# Mutating a minibinder against a DUF1931 family protein

The target is a bacterial DUF1931 family protein.

Target sequence: MPVMGAARFERFFRMAASLDVDKSDLKRYDEFLDAKIHDLFVVAKATAKANGRDVIEPSDLPVTKGLQERMHEFHKLDEDLDVAPLIEQLLARPALEITISEDTEARLPAIAGGLSVALAQAFKIIDPRVKNPGSAEWDHVFRMFELLL

Starting binder sequence: SRIARELDELIREYRRYVERYERIRREILETVERKRRERGGSPEENERHRRFAERQLDAIKADREEIIQNLYRPLLARLERERRRERQ

The predicted pose of the binder on its target:
């Protein structure tokens, strides 16, 4: 996994946003995915409980039109890059005191993929000329994503 | 009614989100401007990029508002109506 993961991670960012990320940035990327997936499930848990359930179903996930568009972009990229397995291995399961249905779990790699496209594009929102983001650029993008969810 | 309280708390948190959004939006746009000064470029290019950045930040707020207005508020309203009917 690490050999496939590092190379695919680097190719993904290059193809998604013309970025040359460092393999050492995988830890930041993993932490981003964990944080955003956790935020998603906090919302989904509230929705499931409002509908009288103790299990999160796919309809409970707050997938907005914007996220759906990023998920479509990810799917196109992944046809050639096969990054979904890396994302699946990086995803932690949040400890939210609620069961996540198998159908919901099956959707997580695509959702995380959409978030990853959004993340890659965010570097260019802040600076259209960035090529090799350092820790400051990662911090700026993460600051922007505090607004999402 | 615990569930109604949780939804109401999420809606009330939106006010704090708006304040946080305005602060972070300002910080991000200041960073966009600083990067512009560092790289130079034409005033027209820089204005187009600034408007693009503002639109992207506004879209993030709209996504959060979509969840509040189209999911949480209707569910809360339904739960409150059902609760009133049960007491009658």
């Amino acid at each position: 996994m690490p050999v496939m993961g590092a190379a695919r991670f680097e190719r993904f960012f290059r193809m998604a946003a013309s970025l040359d990320v460092d393999k050492s940035d995988l830890k930041r990327y993993d932490e981003f995915l964990d944080a955003k997936i956790h935020d998603l499930f906090v919302v989904a848990k509230a929705t499931a409980k409002a509908n009288g359930r103790d299990v999160i179903e796919p309809s409970d996930l707050p997938v907005t039109k914007g996220l759906q568009e990023r998920m479509h972009e990810f799917h196109k990229l992944d046809e050639d890059l096969d990054v979904a397995p890396l994302i699946e291995q990086l995803l932690a399961r949040p400890a939210l005191e609620i069961t996540i249905s198998e159908d919901t779990e099956a959707r997580l790699p695509a959702i995380a993929g959409g978030l990853s496209v959004a993340l890659a594009q965010a570097f260019k929102i802040i600076d259209p000329r960035v090529k090799n983001p350092g820790s400051a650029e990662w911090d700026h993008v993460f600051r922007m994503f505090e607004l999402l969810l | 009614s615990r569930i109604a309280r949780e939804l109401d708390e999420l809606i009330r948190e939106y006010r704090r989100y708006v304040e946080r959004y305005e602060r972070i939006r300002r910080e991000i746009l200041e960073t966009v401007e600083r990067k512009r000064r560092e790289r130079g470029g034409s005033p027209e290019e820089n204005e187009r990029h600034r408007r693009f950045a503002e639109r992207q930040l506004d879209a993030i707020k709209a996504d959060r508002e979509e969840i509040i207005q189209n999911l949480y508020r209707p569910l809360l309203a339904r739960l409150e109506r059902e609760r009133r009917r049960e007491r009658q």

Every structure and outcome here is a computer prediction, with nothing measured in a laboratory.

## Trial 1

The mutation p.Ile24Tyr is predicted to diminish binding relative to the template, the best design so far, which is initially the starting binder. In binder helix 1, Ile24 rests against target Arg143 and Leu147. Tyrosine keeps both and hydrogen-bonds to target Glu146, but packing against target Ile125 and Pro128 is reduced. The larger ring may disturb the fit elsewhere, and the template stays.

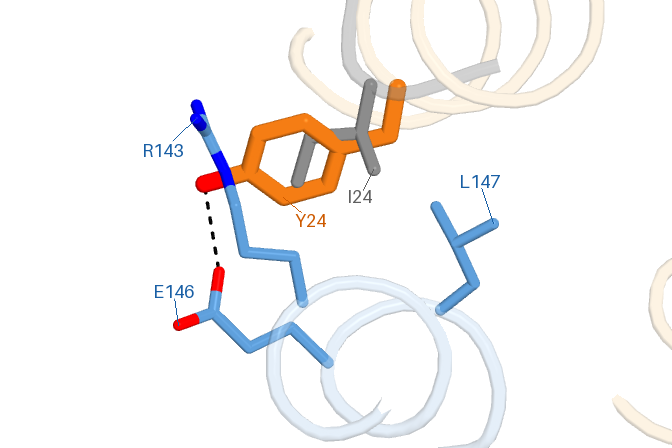
The site of p.Ile24Tyr, with the old side chain gray, the new one orange, and target Arg143, Glu146 and Leu147 blue. Here and below, any dashes link polar atoms that lie close in one sampled model; the text goes by what most predictions agree on, which may be fewer bonds.

## Trial 2

With p.Arg23Asp, p.Ile24Tyr and p.Leu57Lys, predicted affinity decreases sharply. Binder Asp23 removes a positive charge near target Arg143, but binder position 24 loses its packing on that arginine. In helix 2, Lys57 gives up leucine's contact with target Met144. Lost nonpolar packing may outweigh the relief of repulsion, though the individual effects are unresolved. None is kept.

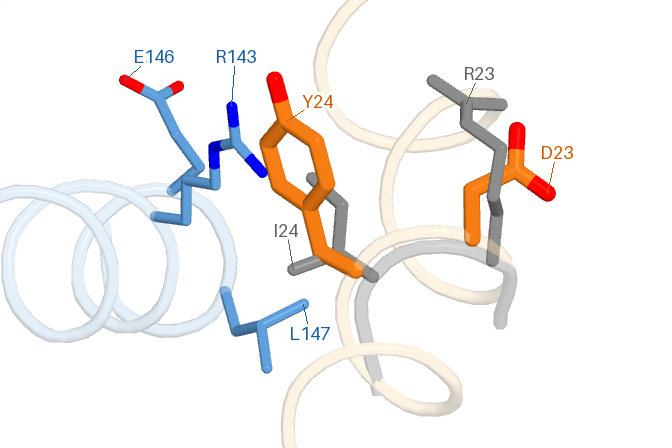
Mutations p.Ile24Tyr and p.Arg23Asp with target Arg143, Glu146 and Leu147.

## Trial 3

In helix 2, p.Glu45Trp is predicted to be neutral. Glutamate's salt bridge to target Arg129 gives way to tryptophan packing against target Pro128 and Arg129. The broad ring may roughly repay the lost charge pair, and the template keeps Glu45.

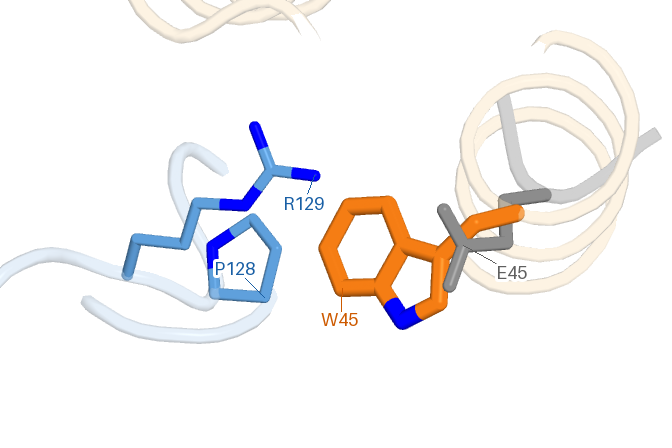
Mutation p.Glu45Trp with target Pro128 and Arg129.

## Trial 4

Predicted affinity is about the same after p.Arg34Trp. Binder Arg34, in helix 1, only grazes target His140, and tryptophan finds no lasting partner. A large hydrophobic side chain presumably offers little without a surface to cover. It is not adopted.

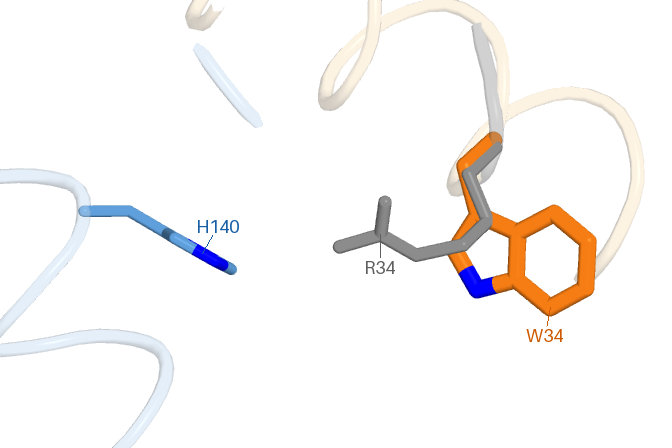
Mutation p.Arg34Trp with target His140.

## Trial 5

Combining p.Ile28Ala, p.Arg39Phe and p.Gln56Met makes the modelled interface deteriorate severely. In the template, Ile28 nestles against target Ile126, Arg143 and Met144, Arg39 forms a salt bridge with target Asp127, and Gln56 touches target Ile125. The mutant cannot be placed reliably, so its contacts are unknown. Lost hydrophobic bulk and lost charge are both plausible causes, and the set is discarded.

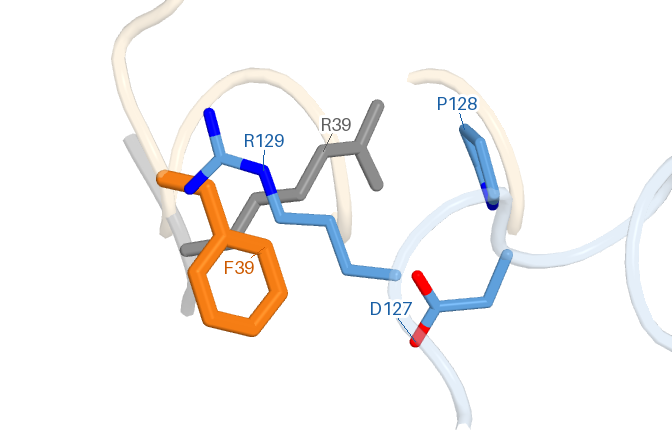
Mutation p.Arg39Phe with target Asp127, Pro128 and Arg129.

## Trial 6

Together, p.Val32Tyr, p.Arg39Thr and p.Gln56Leu are predicted to be strongly deleterious. Binder Val32 originally meets target Ile126, where tyrosine might be too bulky, but the new arrangement is too uncertain to tell. Like trial 5, this set replaces binder Arg39 and Gln56, suggesting that one or both matter. The template stands.

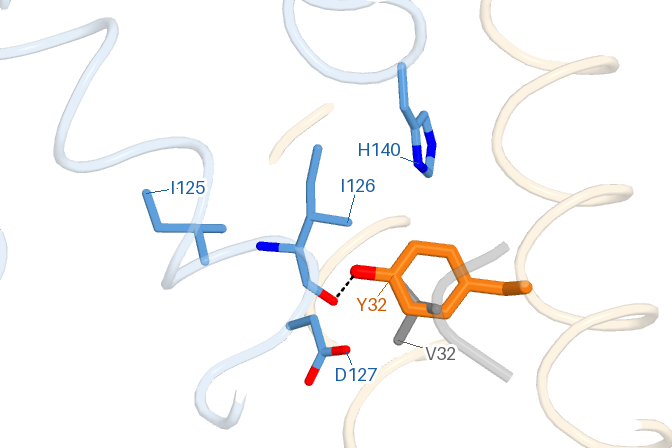
Mutation p.Val32Tyr with target Ile125, Ile126, Asp127 and His140.

## Trial 7

The mutation p.Leu71Ile is predicted to boost binding. This helix 2 side chain shifts its packing from target Thr47 to Pro62. Binder His49 and Arg78 gain hydrogen bonds to the target backbone at Lys124 and Ala50, respectively, although His49 loses packing on target Ile125. Isoleucine branches closer to the backbone than leucine, which may seat the helix better. Ile71 enters the template.

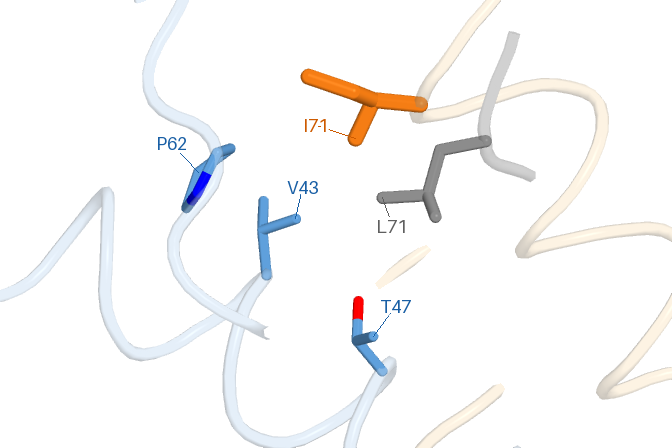
Mutation p.Leu71Ile with target Val43, Thr47 and Pro62.

## Trial 8

With p.Glu6Asp, p.Ile28Leu and p.Thr31Phe, all in helix 1, predicted affinity decreases. The shorter Asp6 loses a salt bridge to target Lys45, and Leu28 exchanges target Arg143 for His140. Phe31 extends threonine's contact with target His140 to Ile126, Ala136 and Glu137. Touching more residues need not mean fitting better, and the set is dropped.

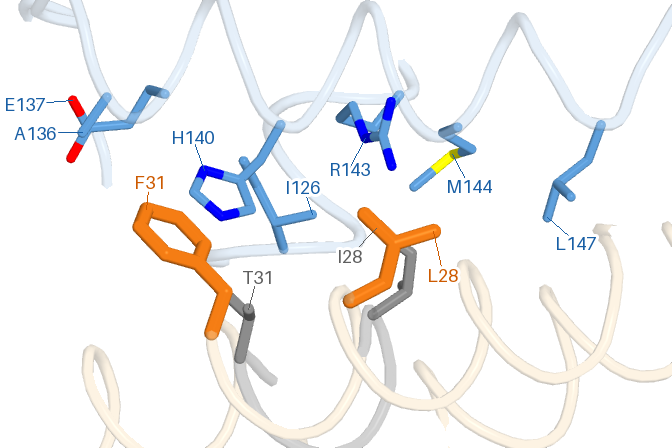
Mutations p.Ile28Leu and p.Thr31Phe with target residues including Ile126, His140 and Met144.

## Trial 9

Introducing p.Arg20Lys, p.Arg36Gly and p.Asp58Ala leaves predicted binding essentially unchanged. Binder Arg20, in helix 1, pairs with target Glu146 but lies near the positive target Arg143, whereas lysine simply leans on Glu146. Lost attraction and relieved repulsion may cancel. Binder positions 36 and 58 have no stable target contact before or after. Nothing is carried forward.

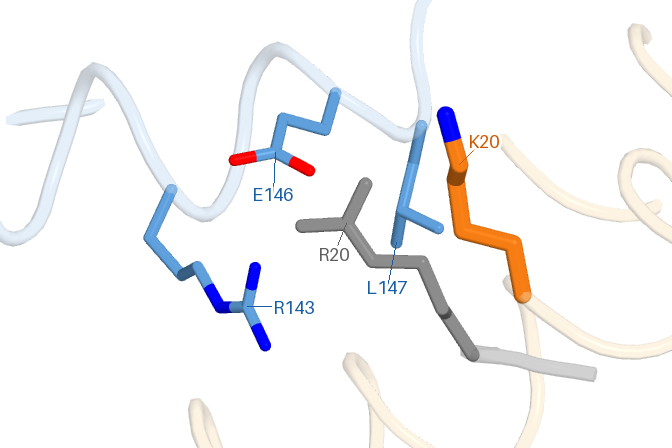
Mutation p.Arg20Lys with target Arg143, Glu146 and Leu147.

## Trial 10

With p.Glu6Asp, p.Arg20Lys and p.Glu65Leu, the modelled interface improves. Binder position 6 switches its salt bridge from target Lys45 to Lys49, and binder Lys20 hydrogen-bonds to the backbone of target Glu146. Binder position 65, in helix 2, has no persistent target partner in either form. The first two mutations appeared in earlier sets without a gain, so no single change can be credited. All three join the template.

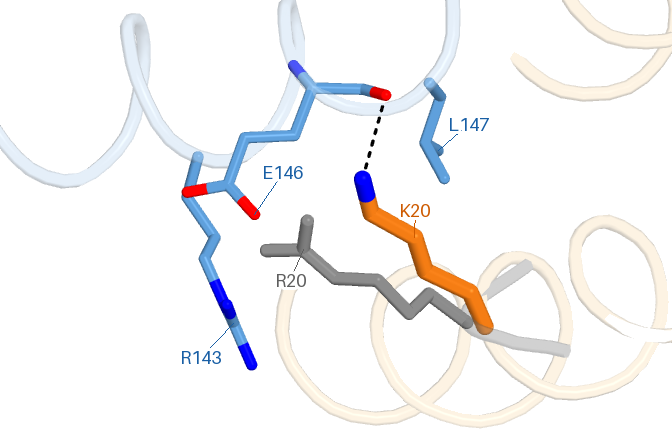
Mutation p.Arg20Lys with target Arg143, Glu146 and Leu147.

## Trial 11

In helix 1, p.Tyr17Leu is predicted to be deleterious. Binder Tyr17 both lies against target Leu147 and hydrogen-bonds to its backbone. Leucine, shorter and without a hydroxyl, does neither, which probably explains the decline. Tyr17 stays.

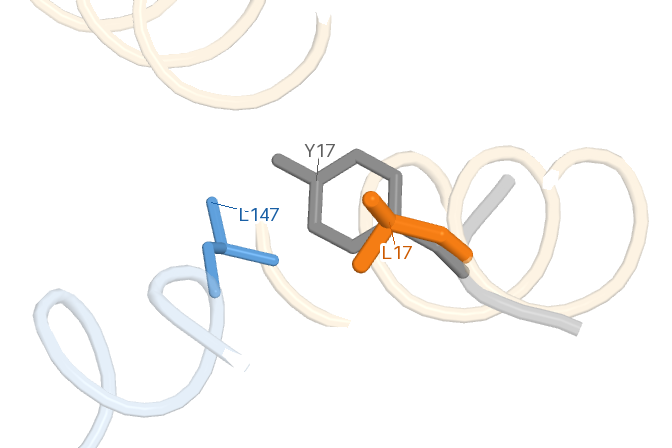
Mutation p.Tyr17Leu with target Leu147.

## Trial 12

On its own, p.Ile28Leu is predicted to diminish binding greatly. Leucine retains target Ile126 and Met144 and adds His140, so the local contacts do not explain the loss. Farther away, binder Lys20 loses its hydrogen bond and helix 2 packing rearranges, hinting that the altered branching changes how the binder sits. The template keeps Ile28.

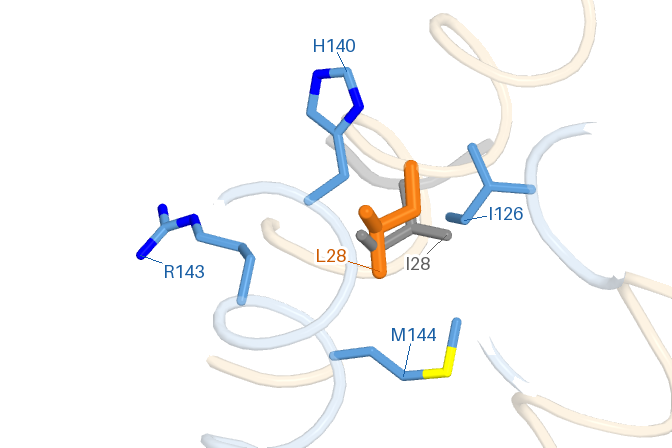
Mutation p.Ile28Leu with target Ile126, His140, Arg143 and Met144.

## Trial 13

After p.Ile24Phe, predicted affinity decreases steeply. The ring keeps target Arg143 and Leu147 and reaches Met144, but the binder shifts. Its Lys20 leaves target Glu146 and its Tyr21 leaves target Leu147. As with tyrosine, an aromatic ring seems too large for this site, so Ile24 remains.

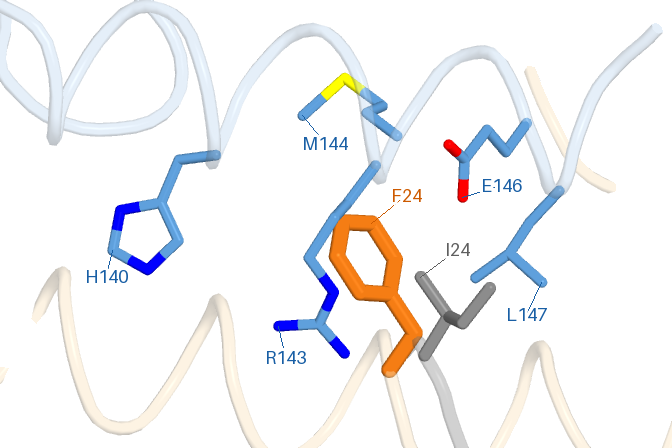
Mutation p.Ile24Phe with target His140, Arg143, Met144, Glu146 and Leu147.

## Trial 14

The mutation p.Asp6Val is predicted to be neutral. Valine loses aspartate's salt bridge to target Lys49, while binder Arg64 gains a hydrogen bond to the backbone of target Leu149. Either the bridge contributes little or the new bond compensates. The template is unchanged.

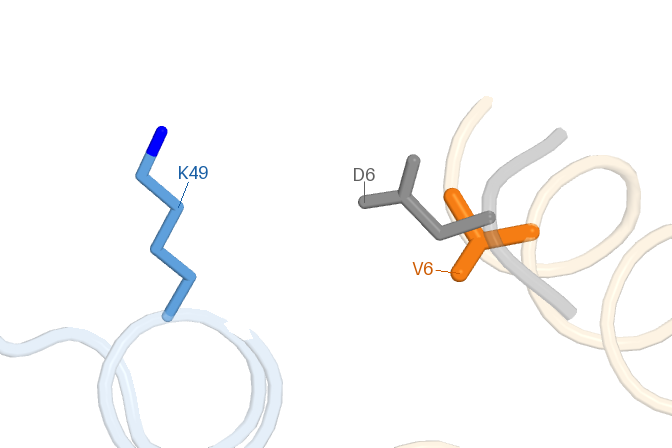
Mutation p.Asp6Val with target Lys49.

## Trial 15

With p.Thr31Phe, p.Arg34Glu and p.Gln56Ala, the modelled interface deteriorates. Binder Phe31 again spreads over target Ile126, Ala136, Glu137 and His140, while binder Ile28 loses Ile126, perhaps displaced by the ring. Binder Glu34 has no steady partner, and Ala56 still reaches target Ile125. The cause is not isolated, and none is retained.

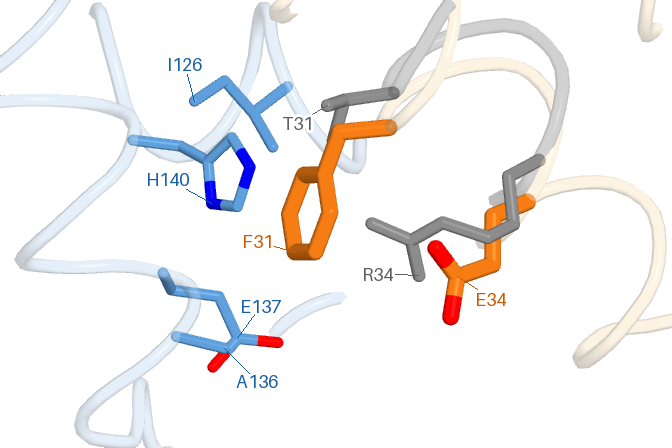
Mutations p.Thr31Phe and p.Arg34Glu with target Ile126, Ala136, Glu137 and His140.

## Trial 16

Together, p.Ile28Leu, p.Thr31Phe and p.Gln56Ala are predicted to diminish binding. Target Ile126 passes from binder position 28 to Phe31, Ala56 keeps target Ile125, and binder Ile71 loses target Ala46 and Thr47. The decline is milder than with p.Ile28Leu alone, so the accompanying mutations may partly offset it. The template stays.

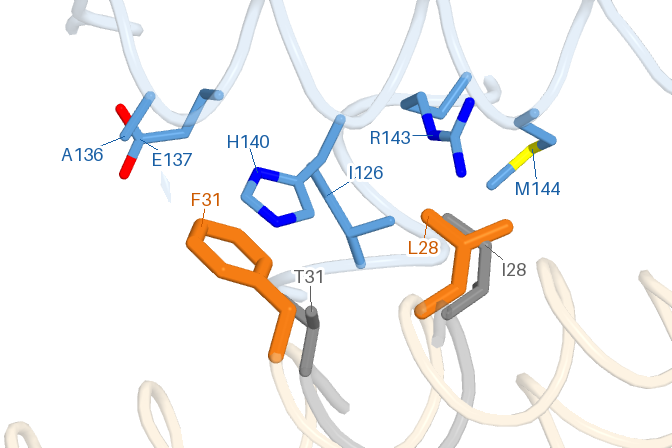
Mutations p.Thr31Phe and p.Ile28Leu with target residues including Ile126, His140 and Met144.

## The resulting design

The best design is the template from trial 10, carrying p.Glu6Asp, p.Arg20Lys, p.Glu65Leu and p.Leu71Ile. Its interface is modelled with confidence and predicted to be far better than the starting one.

Final binder sequence: SRIARDLDELIREYRRYVEKYERIRREILETVERKRRERGGSPEENERHRRFAERQLDAIKADRLEIIQNIYRPLLARLERERRRERQ

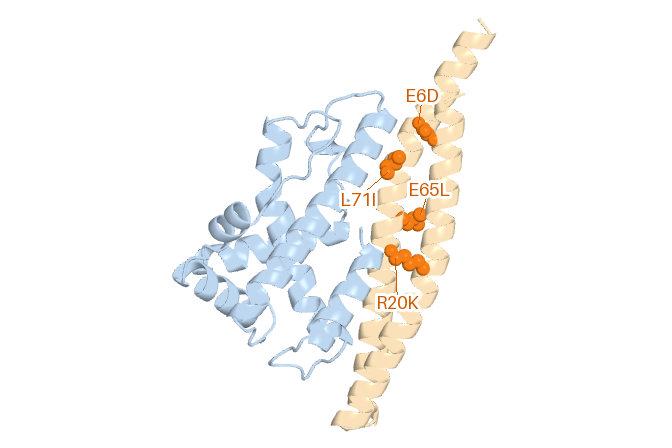
The final complex, with the target pale blue, the binder pale orange, and side chains that differ from the start as orange spheres.

## What this target wants from a binder

The predictions favor closely fitting aliphatic side chains on both binder helices: Ile24 against target Arg143 and Leu147, Ile28 against target Ile126 and Met144, and Ile71 against target Ala46 and Thr47. Shape matters, since isoleucine outperforms leucine at both 28 and 71. At binder position 17 they favor tyrosine, which combines packing with a hydrogen bond to the target backbone.

Support is less direct for binder Lys20 near target Glu146, Arg39 paired with target Asp127, and a small Thr31 beside target His140, because these positions changed only in combinations. Binder positions 6, 34 and 45 each tolerate a very different side chain.

The predictions argue against aromatic rings at binder position 24 and leucine at 17 or 28. More tentatively, they also disfavor phenylalanine at 31, removing the charge at 39, and placing lysine at 57, where leucine covers target Met144.